Reading an antibody interface against a PAS domain protein

The target is a PAS domain-containing protein from Aquabacterium, possibly just one domain of it. Its site combines a helix end, exposed strands, loops and a cluster of arginines. The binder is an antibody Fv. All structures and outcomes here come from calculation, not experiment.

Target sequence: MTPPASLLPAAREIERGTILVLTLDLRQRIRYCSPAMAQATGFAPHELVREPLQRLRHPDMPMRVMRELWEALEAGVAWVAPFKLACKDGGHCWARASFAPVVDRHGGLSIVVVLTRPGAIHVRGAEALYAAMRNRTTAWLETLAAHRRELPDVLRW

Starting binder: VH: EVQLVESGGGLIQPGGSLRLSCSASEFFLLEDRLTWVRQAPGKGLEWVSIIILKAFKLYADSVKGRFSISRDDSRNTLYLQMNSLRAEDTAVYYCARYTDPDEDDPDDEVKEIWGQGTMVTVSS VL: QSALTQPPSASGSPGQSVTISCTGTRSDGVDLDYLSWYQQHPGKAPKLIISEVNKRPSGVPARFSGSKSGNRASLTVSGLQTEDEADYYCSSFAGNKKMHVFGTGTKVTVL

Here is the predicted structure of the unmutated complex.
């Protein structure tokens, strides 16, 4: 069931200067997706609209990070961090993701997601931190403490 | 049947504070729009504040900086903290719960429930 | 001053039609495509009777209908009945002010 490590070459990158946009309802379903998402992820917009955000979450994204995302949104606060997108071909695409609650035209609330190309150093920092979060051992705690001062900027931008 | 009951109204002098409560008979959903609306005696309706999710909040200009909306889902209660009260704040205060329809269900519709109101009188 | 203006009163005899207008201003960012109508009897809380211009919730009589043209929304009560005597308010979101707004209100009298 799990793909072998030979799938690693399927990394995609967001093109420089490209801004990707999607919107979510408060039940985390995608309601709009800009056409440029197809280049970044391989999904056409019609394949993503009405689907849950989880369709785009790469399994390497820790559940703790996803929980922190939703806690921030529930508090009405924007959340910005490196986000590993799942691609249609089984690969991945890293983004600098900004999630923010926004008042829509009829006074309700939507979540606007802006995805841009991340810097390579931010990706490498995120890979290390997210791997440590997935590990629930003492090594995870020591890794987090050692990186706290150097890695918080990776999650905040 | 879902019910909302406001409480905490009363007579207060200008400059005073009151906290209104709105208790619900069923749990609030995070996506519900929970609102306070007021009506001065003999006057029309005036929107006061809304909270969506745990803490996304908007206020009418007339109450910004003086009123604070909050919710406590463990108590199934919506609150309005009113500070620096003025005579013009005299009104019946209603709470309301608005639930958006599911966009993927064409038979779903808006659900909106109001309480019966609590009177706040600000007078010397 | 309210971004949604209504006539202060309207009247009709039983069986007649009454139409109430609600006029918005674009400077406040009011989007009439998402306008609601409320009915309020004396001493009672308001009740939603029309949402999104012309959608009638379950339990609201079919004699209530809504429409929109330009910067004006309208509520029509056809076949007026004595129980329709009430205050009526339109409501929408004023995007430029990030505020929900009620119209000035219309008292409907059944003669």
């Amino acid at each position: 069931m799990t793909p072998p490590a030979s799938l690693l070459p399927a990394a995609r990158e967001i093109e420089r200067g490209t801004i990707l946009v999607l919107t979510l309802d408060l039940r985390q379903r995608i309601r709009y997706c800009s056409p440029a998402m197809a280049q970044a992820t391989g999904f056409a917009p019609h394949e993503l609209v009405r689907e849950p955000l989880q369709r785009l979450r790469h399994p390497d994204m820790p559940m703790r990070v996803m929980r922190e995302l939703w806690e921030a949104l529930e508090a009405g606060v924007a959340w910005v961090a490196p986000f590993k997108l799942a691609c249609k071909d089984g690969g991945h695409c890293w983004a600098r993701a900004s999630f923010a609650p926004v008042v829509d035209r009829h006074g309700g609330l939507s979540i606007v997601v802006v995805l841009t190309r991340p810097g390579a150093i931010h990706v490498r920092g995120a890979e290390a931190l997210y791997a440590a979060m997935r590990n629930r051992t003492t090594a995870w705690l020591e890794t987090l403490a050692a990186h706290r001062r150097e890695l918080p900027d990776v999650l905040r931008w | 049947e879902v019910q909302l009951v406001e409480s905490g109204g009363g007579l207060i002098q200008p400059g005073g504070s009151l906290r209104l409560s709105c208790s619900a008979s069923e749990f609030f959903l995070l996506e519900d729009r929970l609102t306070w609306v007021r009506q001065a005696p003999g006057k029309g309706l005036e929107w006061v504040s809304i909270i969506i999710l745990k803490a996304f909040k908007l206020y009418a200009d007339s109450v910004k900086g003086r009123f604070s909306i909050s919710r406590d889902d463990s108590r199934n209660t919506l609150y309005l903290q009113m500070n620096s009260l003025r005579a013009e704040d005299t009104a019946v205060y209603y709470c309301a719960r608005y639930t958006d329809p599911d966009e993927d269900d064409p038979d779903d519709e808006v659900k909106e429930i109001w309480g019966q109101g609590t009177m706040v009188t600000v007078s010397s | 001053q309210s971004a949604l203006t209504q006539p202060p009163s309207a009247s009709g005899s039983p069986g007649q039609s009454v139409t109430i207008s609600c006029t918005g201003t674009r400077s406040d960012g009011v989007d009439l495509d998402y306008l609601s109508w409320y009915q309020q009897h004396p001493g009672k809380a308001p009740k939603l009777i029309i949402s999104e211009v012309n959608k009638r919730p379950s339990g609201v009589p079919a004699r209530f209908s809504g429409s929109k043209s330009g910067n004006r929304a309208s509520l029509t009560v056809s076949g007026l009945q004595t129980e329709d005597e009430a205050d009526y308010y339109c409501s929408s979101f004023a995007g430029n002010k990030k505020m929900h707004v009620f119209g000035t209100g219309t008292k409907v009298t059944v003669l």

Binder residues and mutations carry HC for heavy chain or LC for light chain; unlabelled residues are the target's. Numbering runs sequentially along each chain.

Initially, HC CDR-H2 lies along Glu74, Ala75 and Leu109, acidic HC CDR-H3 faces Arg27, Arg29, Arg31 and Arg50, and the LC meets the stretch from Val103 to Gly107. Each step is compared with the running best.

What does HC R33Q+I52F do, given that HC Arg33 only grazes His106, Gly107 and Gly108, while HC Ile52 rests on Leu109?

Result: The pair is predicted to be harmless but no improvement, and is set aside. The glutamine finds no lasting partner, while the phenylalanine covers Gly108 as well as Leu109. Their effects may offset each other.

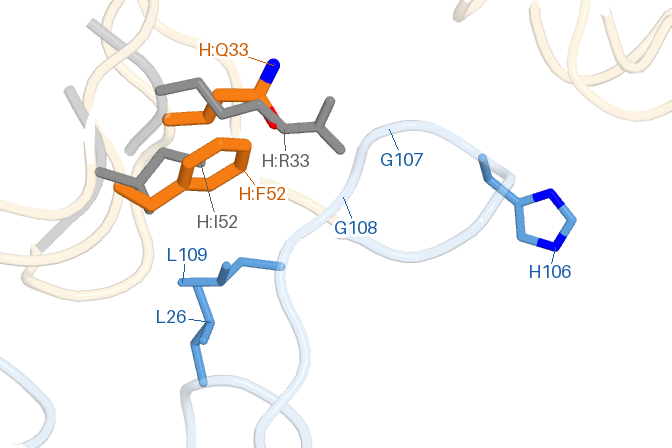
HC R33Q+I52F near Gly107, Gly108 and Leu109, with old side chains gray, new ones orange and target residues blue. Dashes in these pictures mark polar contacts in a single prediction; the description keeps to bonds found in a majority of the models.

LC Gly95 has no stable contact with the target. What happens with LC G95Y?

Result: A predicted gain makes this the running best. The tyrosine lies against Val103 and Asp104, and LC Lys98 also reaches Val103, although HC Phe56 leaves it. The ring probably covers surface that glycine, lacking a side chain, cannot.

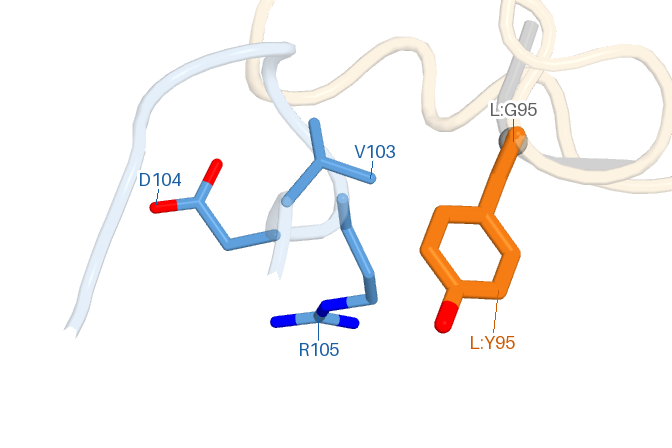
LC G95Y beside Val103, Asp104 and Arg105.

How does HC F56N fare, replacing a ring that sits on Pro101 and Leu109?

Result: The calculation sees little difference, and phenylalanine stays. Asparagine keeps both contacts and hydrogen-bonds to the backbone of Leu73 and Glu74, perhaps compensating for its smaller nonpolar surface.

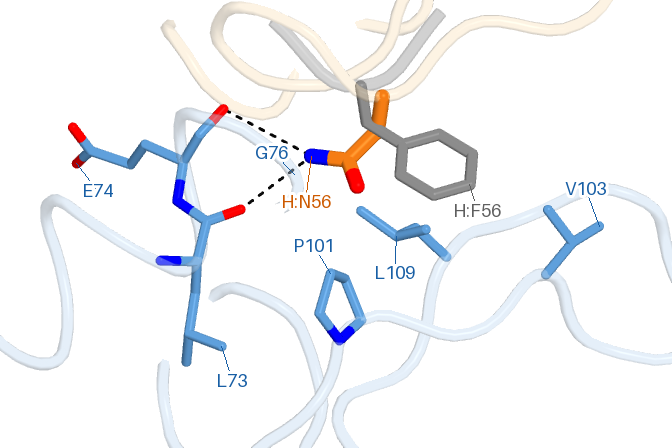
HC F56N among Leu73, Glu74, Pro101 and Leu109.

LC Phe93 touches Val103, His106 and Gly107. What follows from LC F93I?

Result: The predicted loss is large. Isoleucine reaches only Gly107, and LC Tyr95 slips off Val103. Being hydrophobic is apparently not enough; spanning this loop seems to take a broad, flat ring.

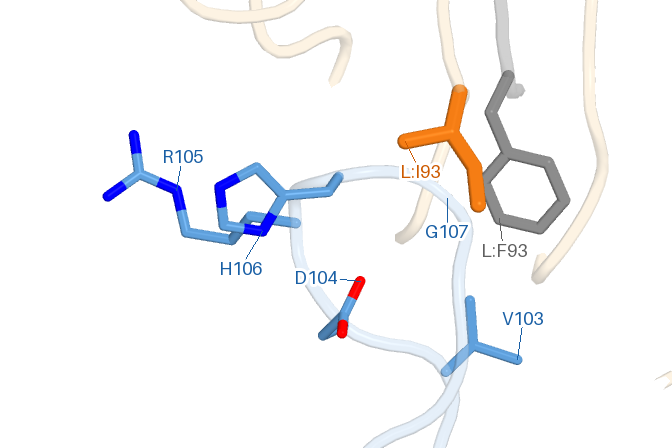
LC F93I against Val103, His106 and Gly107.

And what of LC F93G, which removes that same ring from Val103, His106 and Gly107?

Result: This is strongly disfavored by the calculation, which cannot place the binder reliably. Together with isoleucine, it suggests that the ring anchors the LC side of the interface.

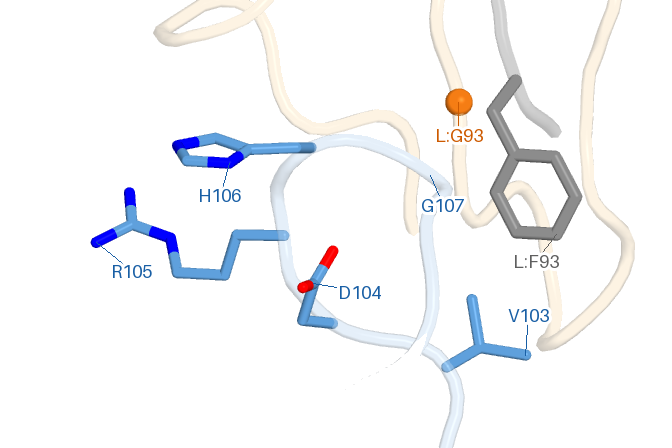
LC F93G beside the stretch from Val103 to Gly107.

What does HC L53M do where leucine nestles among Leu26, Glu74 and Leu109?

Result: Predicted binding is about the same, so leucine remains. Methionine touches the same residues, suggesting that either of these similarly sized nonpolar side chains fits.

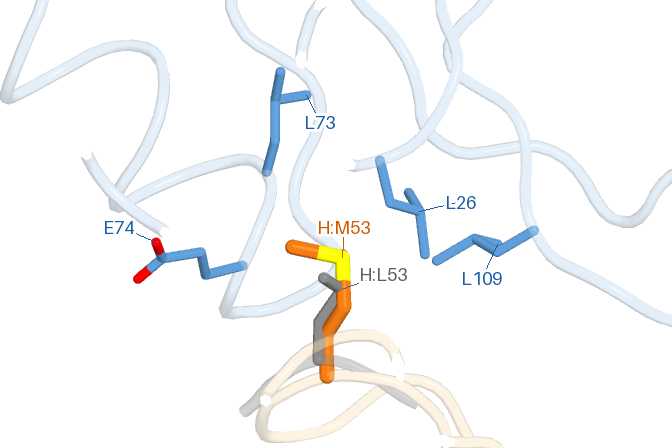
HC L53M among Leu26, Glu74 and Leu109.

LC Asp31 forms a salt bridge with Arg105. How does LC D31S compare?

Result: The mutation is predicted to be harmless, without displacing the running best. Serine gives up the salt bridge and hydrogen-bonds to His106, apparently an even trade.

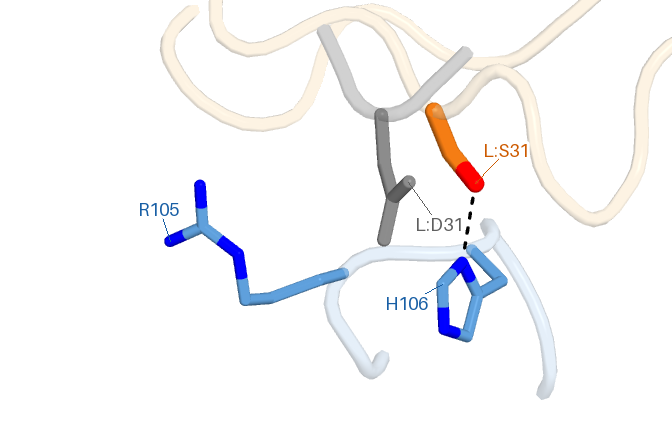
LC D31S near Arg105 and His106.

LC Tyr34 leans on His106. What comes of LC Y34D?

Result: It brings a predicted loss. Aspartate still touches His106, so the contacts alone do not explain this. A small charged group plausibly covers the histidine less well than an aromatic ring.

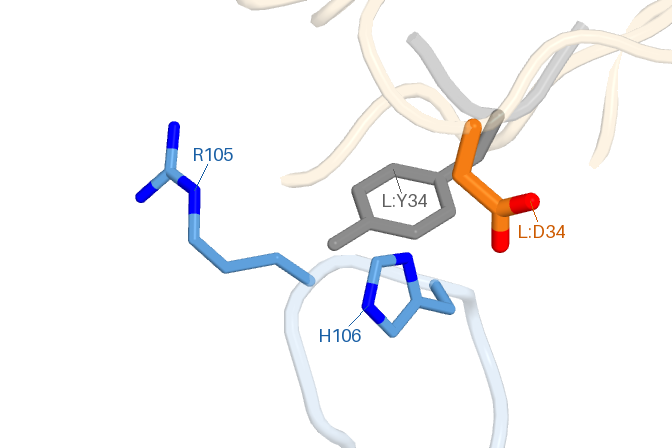
LC Y34D near Arg105 and His106.

What about HC A55D + LC Y95R? HC Ala55 touches Ala75 and makes a backbone hydrogen bond with Glu74, while LC Tyr95 covers Val103 and Asp104.

Result: The calculation strongly disfavors the pair. The aspartate keeps alanine's contacts but brings negative charge near Glu74. The arginine abandons tyrosine's partners for the similarly charged Arg105. Either mutation, or both, could be responsible.

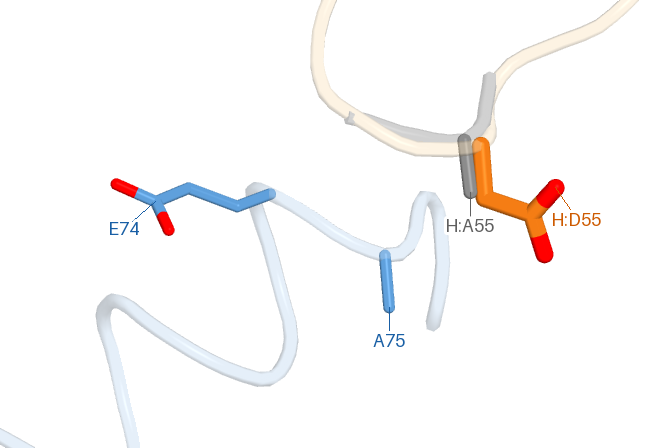
HC A55D beside Glu74 and Ala75.

How does HC R33E+A55I fare, with HC Arg33 brushing His106 through Gly108 and HC Ala55 set against Glu74 and Ala75?

Result: A large predicted loss follows, with no dependable binding arrangement. Reversing the charge might disturb the already acidic HC surface, or branched isoleucine might crowd the helix end. This step cannot separate the two.

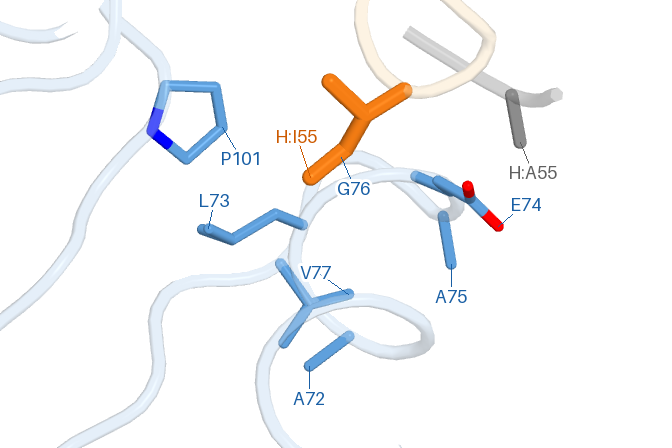
HC A55I near Glu74, Ala75 and Gly76, with the variant laid onto the earlier design's pose.

HC Lys54 holds Glu74 through packing, a salt bridge and a backbone hydrogen bond. What does HC K54Y do?

Result: It is predicted to be very harmful, and the binder's placement becomes uncertain. Tyrosine cannot supply the positive charge that Glu74 seems to favor, and its ring may fit poorly.

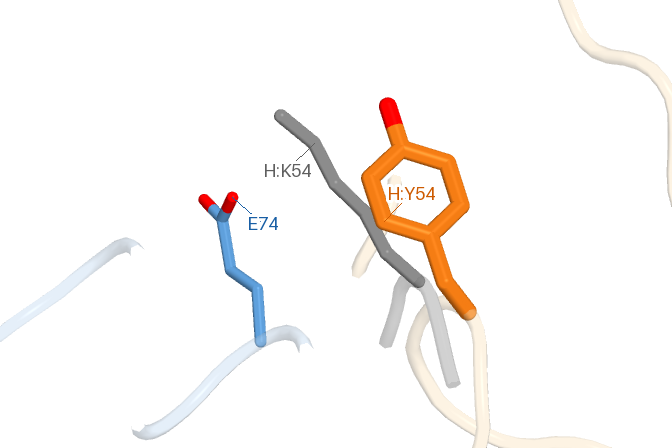
HC K54Y beside Glu74.

In the running best, HC Glu31 rests on Leu26. What happens when HC E31R reverses its charge?

Result: The mutation is favored by the calculation and joins LC G95Y in the running best. Arginine lies against both Leu26 and Arg27, while HC Asp102 trades its salt bridge to Arg27 for packing. The added coverage may outweigh the neighboring like charges, but the contacts do not fully explain the gain.

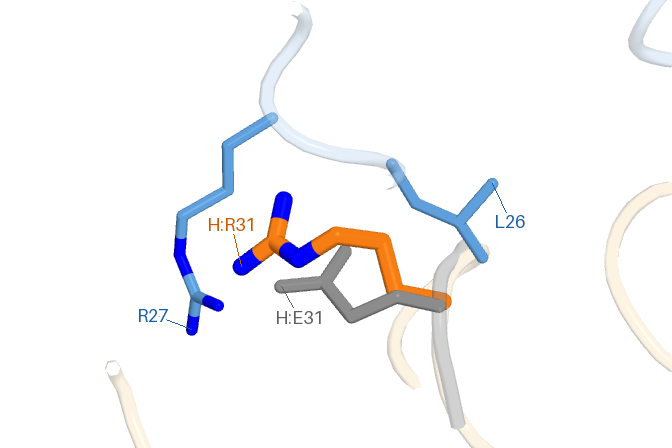
HC E31R beside Leu26 and Arg27.

What does HC L29D+A55K bring, when HC Leu29 has no lasting target contact and HC Ala55 meets Glu74 and Ala75?

Result: The pair is predicted to be helpful, and both mutations are carried forward. The aspartate stays off the target. The lysine shifts the backbone hydrogen bond to Ala75 and lies along Ala75 and Val77. HC Leu53 adds Ala75 and Gly76, and HC Arg33 hydrogen-bonds to the Gly107 backbone. A closer fit of CDR-H2 is plausible, though neither mutation is tested alone.

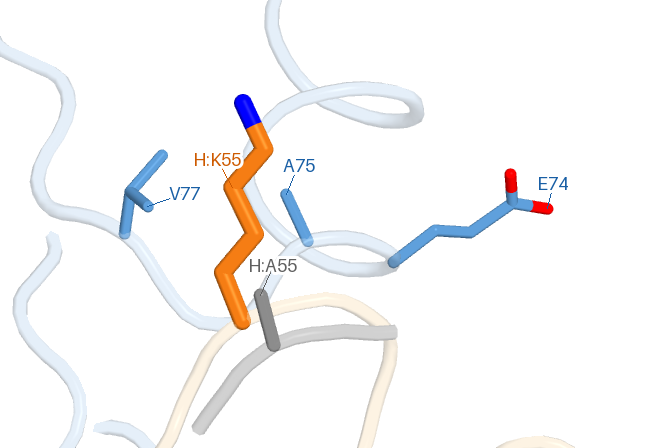
HC A55K near Glu74, Ala75 and Val77.

How does HC K54R+K55G compare? HC Lys54 bonds to Glu74 and touches Ala75, while HC Lys55 engages Ala75 and Val77.

Result: No clear change is predicted, and both lysines stay. Arginine preserves the salt bridge and packs against Glu74, while glycine keeps only a backbone hydrogen bond, now to Glu74. Positive charge at HC position 54 may therefore matter more than a long side chain at 55.

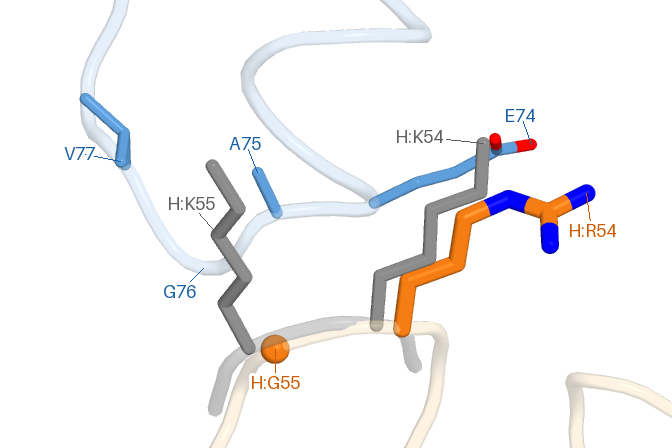
HC K54R+K55G along Glu74, Ala75, Gly76 and Val77.

HC Arg33 now hydrogen-bonds to the Gly107 backbone. What follows from HC R33S?

Result: The predicted loss is large. Serine has no stable target contact, and HC Leu53 and HC Lys54 both leave Ala75. Arginine may help seat CDR-H2 in this design, although glutamine was tolerated alongside HC I52F before that bond formed.

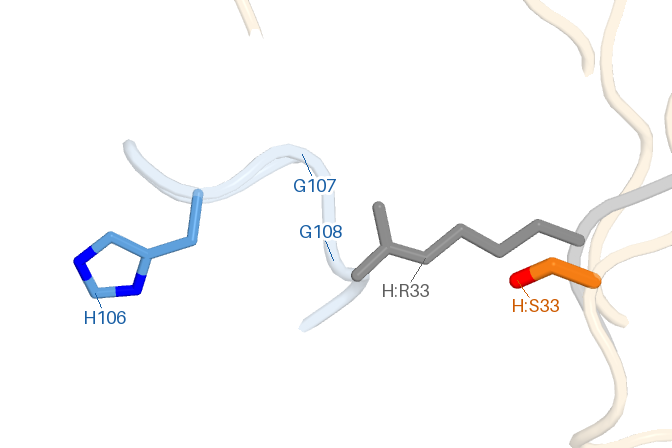
HC R33S near His106, Gly107 and Gly108.

The overall best carries HC L29D+E31R+A55K and LC G95Y. Its predicted binding is far better than that of the starting design, and its interface is modelled with confidence.

Final binder: VH: EVQLVESGGGLIQPGGSLRLSCSASEFFDLRDRLTWVRQAPGKGLEWVSIIILKKFKLYADSVKGRFSISRDDSRNTLYLQMNSLRAEDTAVYYCARYTDPDEDDPDDEVKEIWGQGTMVTVSS VL: QSALTQPPSASGSPGQSVTISCTGTRSDGVDLDYLSWYQQHPGKAPKLIISEVNKRPSGVPARFSGSKSGNRASLTVSGLQTEDEADYYCSSFAYNKKMHVFGTGTKVTVL

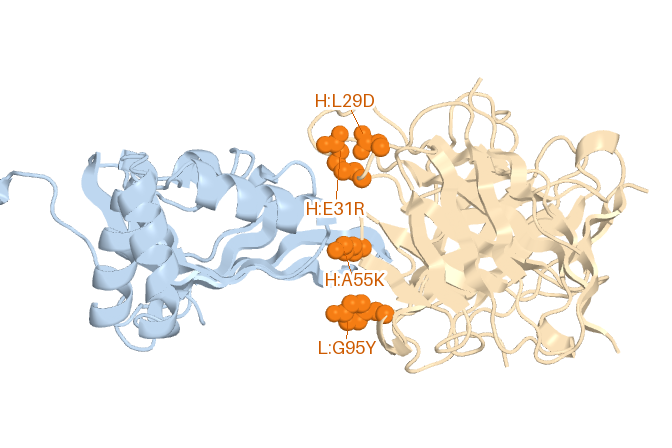
The whole final complex, with the target pale blue, the binder pale orange and side chains that differ from the start as orange spheres.

What does this target want from a binder? Along Val103 to Gly107, the predictions favor aromatic rings: LC Phe93, LC Tyr34 and LC Tyr95. At the helix end, they favor a positive side chain at HC 54 facing Glu74, with backbone hydrogen bonds from CDR-H2 and leucine or methionine at HC 53. Arginine is favored at HC 31, over Leu26 and Arg27, and at HC 33, reaching Gly107. HC Asp102, HC Glu103 and HC Asp104 pair with the target's arginine cluster, though no step tests them.

There is latitude at HC 56, which accepts asparagine, and at LC 31, which accepts serine. At HC 55, lysine and glycine appear in well-tolerated pairs, whereas aspartate and isoleucine appear only in strongly disfavored ones. The predictions argue against shrinking the rings at LC 93 and LC 34, putting tyrosine at HC 54, or cutting HC Arg33 back to serine.